# An antibody Fv against a mixed helical surface of an archaeal DUF3303 protein

A surface that mixes hydrocarbon with charge poses a chemical problem. Covering its nonpolar side chains releases water and favors association, but every polar group covered along with them needs a new partner. The target here, an archaeal DUF3303 domain-containing protein, offered such a surface to an antibody Fv. None of these antibodies was made or assayed, and all structures and binding effects are predictions.

Target sequence: MKFVTFINAYPDKYSDMFLLLKSMHVPDGISIISSYFIFGKPDAMVIFECGDESKALKFVETFAGVGDTETHVLVSVERI

Starting heavy and light variable domains: VH: QVQLKQSDAELVKPGASVKISCKASGYGFKNVLMHWVKQKPEQGLDWIGYIYPEEGITKYNEKFKDKVTLTADKSSSTASMHLNSLTSEDSAVYFCKRQDQTGTYWGQGTTLTVSS VL: DILMTQSHKFMSTSVGDRVSITCKASQDIKTLVAWYQQKPGRSPKVLIYSADFRNTGVPDRFTGSGSGTDFTLTISNVQSEDLTDYFCQQEYSYPLTFGVGTKLELK

Numbering runs sequentially along each chain and follows no antibody scheme. Antibody residues are marked heavy or light.

On the target, one helical stretch carried Asp16, Phe18, Leu19, Leu20, Lys22 and Ser23. A loop from Met24 to Asp28 followed, and a second stretch ran from Lys58 to Gly65. At the start, the heavy chain lay mainly against the first stretch and the loop, and the light chain mainly against the second. Each round altered the baseline, meaning the best design up to that point.

## The light-chain loops and the tip of CDR-H2

Round 1 combined light Phe53Asp with light Tyr94Leu, and predicted affinity rose. In CDR-L2, Phe53 had rested against the target's Pro27 and Lys58, whereas the aspartate hydrogen-bonded to target His25. In CDR-L3, Tyr94 had contacted target Asp16. The smaller leucine kept that contact, added a backbone hydrogen bond there, and reached target Ser15 and Leu19.

The whole Fv shifted. Heavy Leu33 gained target Phe18 and Lys22, and heavy Asn31 made a backbone hydrogen bond with Lys22. Heavy Tyr50 and Tyr52 left target Leu19, and heavy Lys59 lost its salt bridge to Asp16. Neither change could be credited alone, and both entered the baseline.

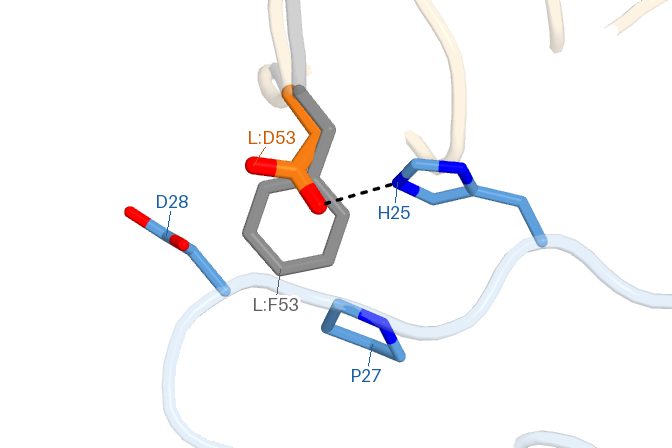
Light Phe53Asp near target His25, Pro27 and Asp28, with the old binder laid onto the new pose; the old side chain is gray, the new one orange and the target's residues blue. These views use one predicted model apiece and draw its polar contacts as dashes; the discussion ignores those that don't recur across predictions.

In round 2, light Val33Leu was predicted to be harmful. Neither side chain at this CDR-L1 position held a steady contact with the target. Across the interface, however, heavy Leu33 and Tyr50 lost target Phe18 and heavy Lys59 lost Ser15, while Tyr50 regained Leu19. The bulkier leucine may have disturbed the Fv's internal packing. Valine was retained.

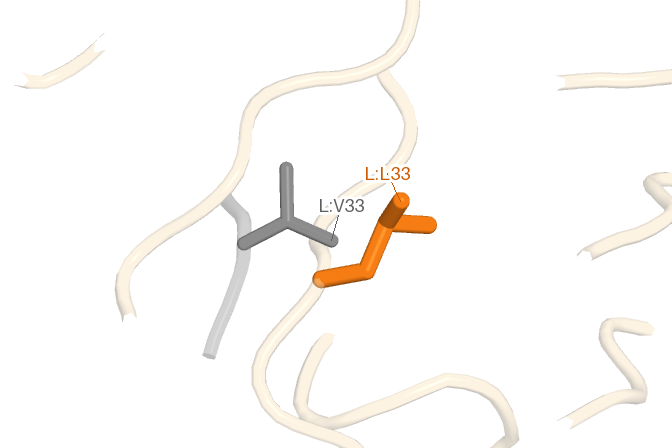
Light Val33Leu, with no target residue near enough to be drawn.

Round 3 tried heavy Glu55Phe, and predicted affinity stayed about level. In this pose, neither glutamate nor phenylalanine at this CDR-H2 position engaged the target steadily, so the ring presumably had nothing to cover. The baseline kept its glutamate.

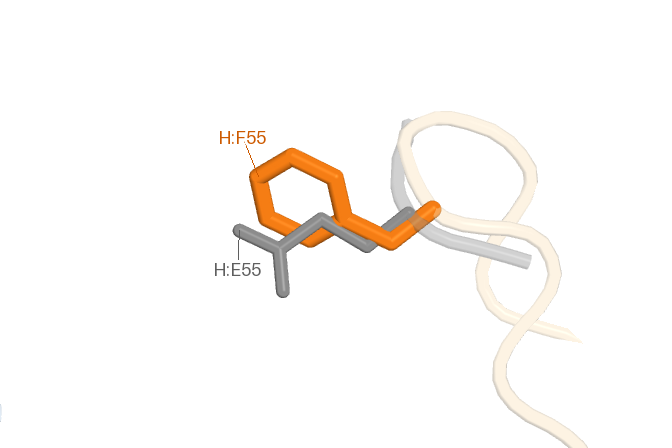
Heavy Glu55Phe, with no target residue within drawing range.

## Around the target's first helical stretch

Round 4 introduced heavy Leu33Lys, which was far inferior by the score. The CDR-H1 leucine had nestled against target Phe18, Leu19 and Lys22, and with lysine the complex could no longer be modelled reliably. A positive charge among nonpolar groups, next to another lysine, would probably be costly to strip of water. Leucine stayed.

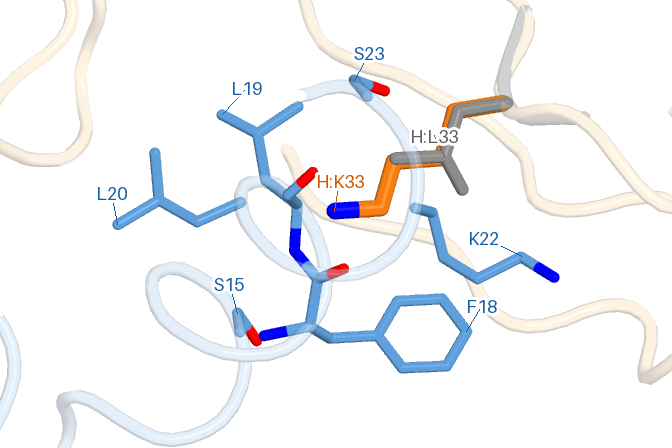
Heavy Leu33Lys laid onto the baseline's pose, with target Ser15, Phe18, Leu19, Leu20, Lys22 and Ser23.

With light Ser93Gly in round 5, predicted affinity fell. The CDR-L3 serine had only grazed target Lys13 and Asp16, and glycine made no lasting contact. The heavy chain returned toward its starting arrangement, recovering its tyrosine contacts with target Leu19 and the salt bridge to Asp16, but losing what heavy Asn31 and Leu33 had gained in round 1. Glycine may have loosened the loop next to light Leu94. The change was dropped.

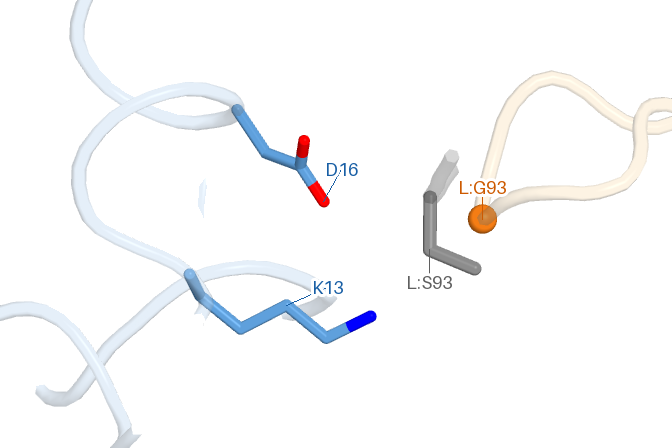
Light Ser93Gly beside target Lys13 and Asp16.

Round 6 paired heavy Tyr50Asn with light Asp53Arg, and the pair was predicted to be very harmful. Tyr50, in CDR-H2, had lain against target Phe18 and hydrogen-bonded to the backbone of Ser15, while Asp53 had bonded to target His25. The variant had no dependable binding mode. Asparagine lacks the ring and reach of tyrosine, and arginine reverses a charge in the neighborhood of target Lys58. Either could have been responsible, and neither was kept.

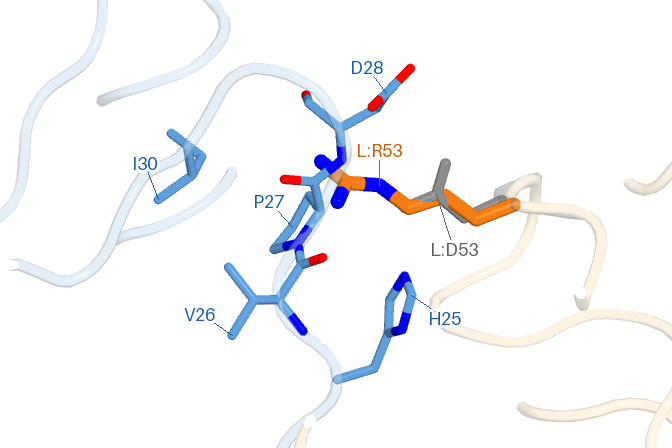
Light Asp53Arg laid onto the baseline's pose, with target His25, Val26, Pro27, Asp28 and Ile30.

In round 7, heavy Tyr52Leu was made together with light Ser93Trp, and predicted affinity fell sharply. The CDR-H2 tyrosine had covered target Phe18 and Lys22, a natural setting for a ring, which can meet both another aromatic and the hydrocarbon stem of lysine. Ser93 had only skimmed target Lys13 and Asp16. The variant's placement was too uncertain to read contacts from it, so the lost ring, crowding by tryptophan, or both might explain the result. The baseline stood.

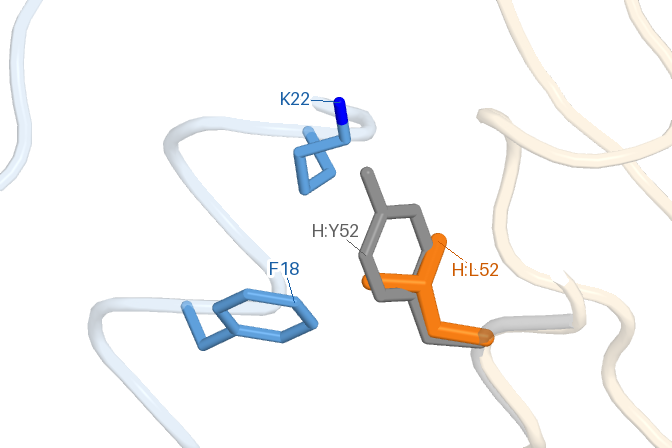
Heavy Tyr52Leu laid onto the baseline's pose, with target Phe18 and Lys22.

## The flanks of the site and CDR-L3

Round 8 brought light Lys30Glu and light Tyr92Thr, a combination inferior by the score. Lys30, in CDR-L1, had lain along target Glu61 and Ala64, and Tyr92, in CDR-L3, had covered target Ala64 and Gly65. Both replacements made only glancing contacts. Heavy His35 also lost target Leu19, and heavy Tyr50 lost its bond to Ser15, although heavy Lys59 formed one there. Repulsion between the new glutamate and Glu61 was a plausible cause, as was the removal of a broad ring from a flat patch. Both changes were discarded.

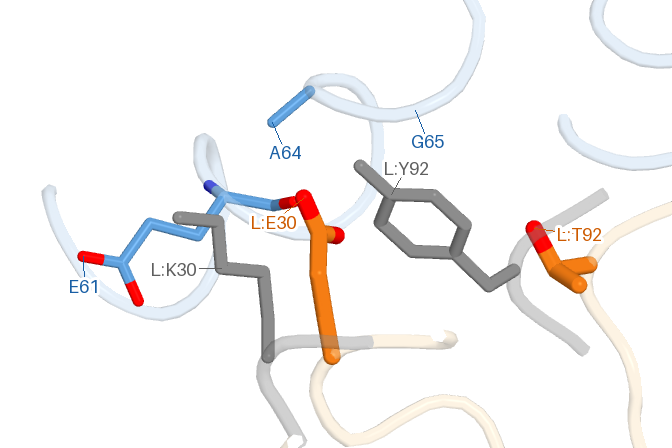
Light Lys30Glu and Tyr92Thr, with target Glu61, Ala64 and Gly65.

The change in round 9, light Pro95Arg, was predicted to be helpful. Neither residue at this CDR-L3 position made steady contact with the target, yet the pose moved. Heavy Leu33 traded target Phe18 and Lys22 for Ser23, which it both touched and engaged in a backbone hydrogen bond. Heavy Tyr50 returned to target Leu19, and heavy Asn31 let go of Lys22. Proline restricts the backbone, so replacing it may have let the loop and the Fv settle differently, though the contacts did not establish this. Arg95 joined the baseline.

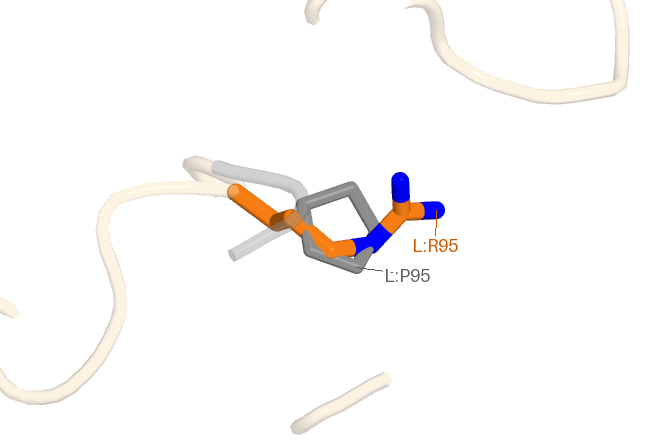
Light Pro95Arg, with no target residue close enough to appear.

Round 10 repeated heavy Glu55Phe on this baseline, and predicted affinity rose. Glutamate had still lacked a steady partner, but phenylalanine now met target Phe18. The shift in round 9 had apparently brought the two rings within reach, which would explain why the same change had made little difference in round 3. Phe55 was carried forward.

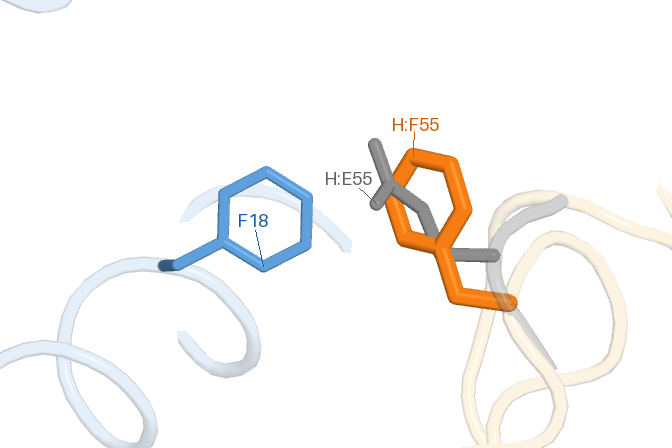
Heavy Glu55Phe beside target Phe18.

In round 11, light Leu94Tyr restored the original residue and was predicted to be strongly harmful. Leucine had fitted against target Asp16 and Leu19, whereas tyrosine lay against Leu19 and Leu20. Heavy Leu33 lost its hold on target Ser23, and heavy Ile57 lost Leu19. The longer, rigid side chain seemed to lever the heavy chain off the helix. This isolated the value of Leu94 in the current baseline, and it was kept.

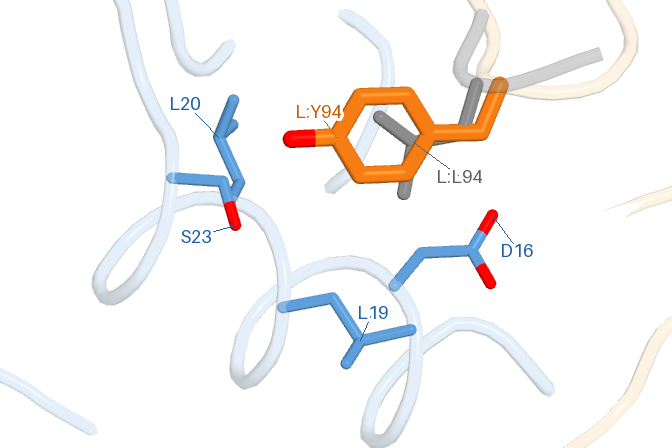
Light Leu94Tyr among target Asp16, Leu19, Leu20 and Ser23.

Round 12 joined light Lys30Glu to light Thr31Leu, and the result was far inferior by the score. Lys30 had contacted target Glu61 and Ala64. Its CDR-L1 neighbor Thr31 had touched target Lys58 and hydrogen-bonded to Glu61 through both backbone and side chain. No trustworthy complex emerged for the variant. Target Glu61 would have lost a hydroxyl partner and acquired a like-charged neighbor, a likely double penalty. Because Lys30Glu was never tried alone, its share remained unknown. Neither change was adopted.

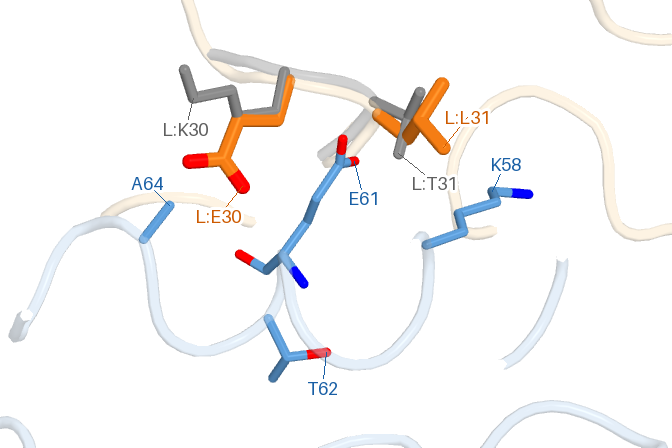
Light Lys30Glu and Thr31Leu laid onto the baseline's pose, with target Lys58, Glu61, Thr62 and Ala64.

## The rim and the helical face

Heavy Val32Asn, in round 13, was predicted to be harmless, though no improvement. Both side chains at this CDR-H1 position merely brushed target Lys22 and Ser23, and so slight a contact apparently did little to distinguish polar from nonpolar. Valine remained.

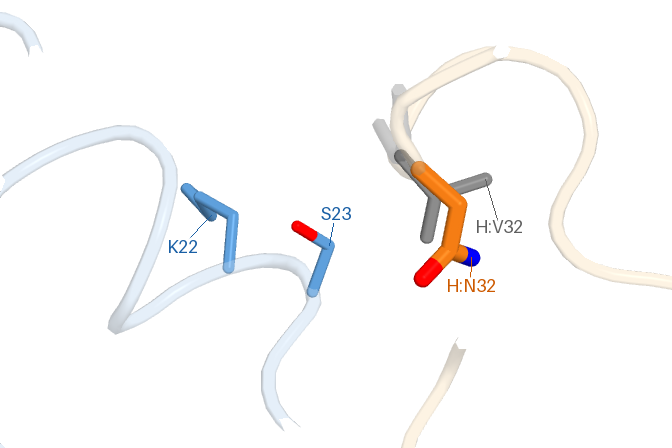
Heavy Val32Asn near target Lys22 and Ser23.

Round 14 made light Asp53Ile, and predicted affinity hardly moved. By then the aspartate formed a salt bridge with target Lys58, which isoleucine replaced with a nonpolar contact. Light Thr31 lost Lys58, but light Tyr49 gained target Pro27, and heavy Gln99 and Gln101 made backbone hydrogen bonds with target Ser23 and Val26, respectively. The gains may have offset the losses, particularly as light Asp52 already offered Lys58 a carboxylate. The baseline kept Asp53.

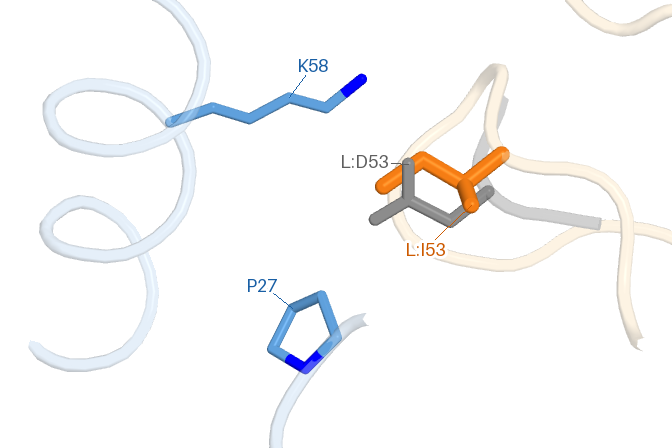
Light Asp53Ile with target Pro27 and Lys58.

Round 15 combined heavy Phe55Glu with light Leu94Tyr, and predicted affinity fell steeply. Glutamate gave up the contact with target Phe18. Tyrosine again abandoned target Asp16 and lay against Leu19 and Leu20, this time also hydrogen-bonding to Ser23. As in round 11, heavy Leu33 and Ile57 lost their contacts with Ser23 and Leu19, respectively. The new hydrogen bond evidently did not make up for these losses, and both changes were rejected.

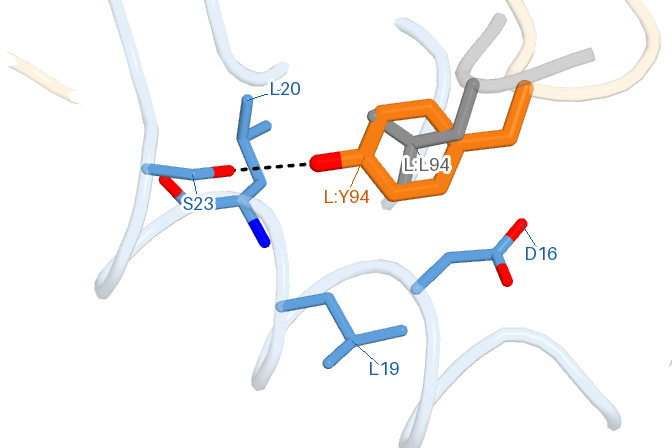
Light Leu94Tyr with target Asp16, Leu19, Leu20 and Ser23.

## What the site asks of a binder

The best design was the one from round 10, carrying heavy Glu55Phe and light Phe53Asp, Tyr94Leu and Pro95Arg. It was far superior to the start by the score, and its interface was modelled with confidence.

Final heavy and light sequences: VH: QVQLKQSDAELVKPGASVKISCKASGYGFKNVLMHWVKQKPEQGLDWIGYIYPEFGITKYNEKFKDKVTLTADKSSSTASMHLNSLTSEDSAVYFCKRQDQTGTYWGQGTTLTVSS VL: DILMTQSHKFMSTSVGDRVSITCKASQDIKTLVAWYQQKPGRSPKVLIYSADDRNTGVPDRFTGSGSGTDFTLTISNVQSEDLTDYFCQQEYSLRLTFGVGTKLELK

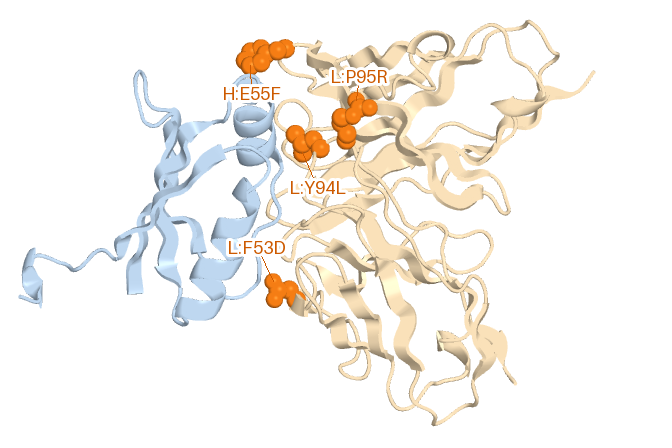
The final complex, with the target pale blue, the binder pale orange and the side chains that differ from the start as orange spheres.

The predictions favored nonpolar cover for target Phe18 and Leu19. Heavy Tyr52 and Phe55 supplied rings for Phe18, while heavy Leu33, Tyr50, Tyr52 and Ile57 joined light Leu94 around Leu19. The clearest single-position preferences were leucine over lysine at heavy 33 and leucine over tyrosine at light 94. Phenylalanine at heavy 55 helped only once light Arg95 was in place.

Around that patch, the favored model paired target Asp16 with heavy Lys59, and target Lys58 with light Asp52 and Asp53. Target Glu61 had the hydroxyl of light Thr31 and the nearby light Lys30, and light Tyr92 covered target Ala64 and Gly65. Heavy Gln99, heavy Gln101 and light Tyr49 held the target's loop around His25. There was latitude at heavy 32, which accepted valine or asparagine, and at light 53, which accepted aspartate or isoleucine.

The predictions argued against a charge at heavy 33, a bulky ring at light 94, leucine at light 33 and glycine at light 93. On the weaker evidence of paired changes, they also discouraged an acid facing target Glu61, loss of the light Thr31 hydroxyl, and removal of the contacting tyrosines at heavy 50, heavy 52 and light 92.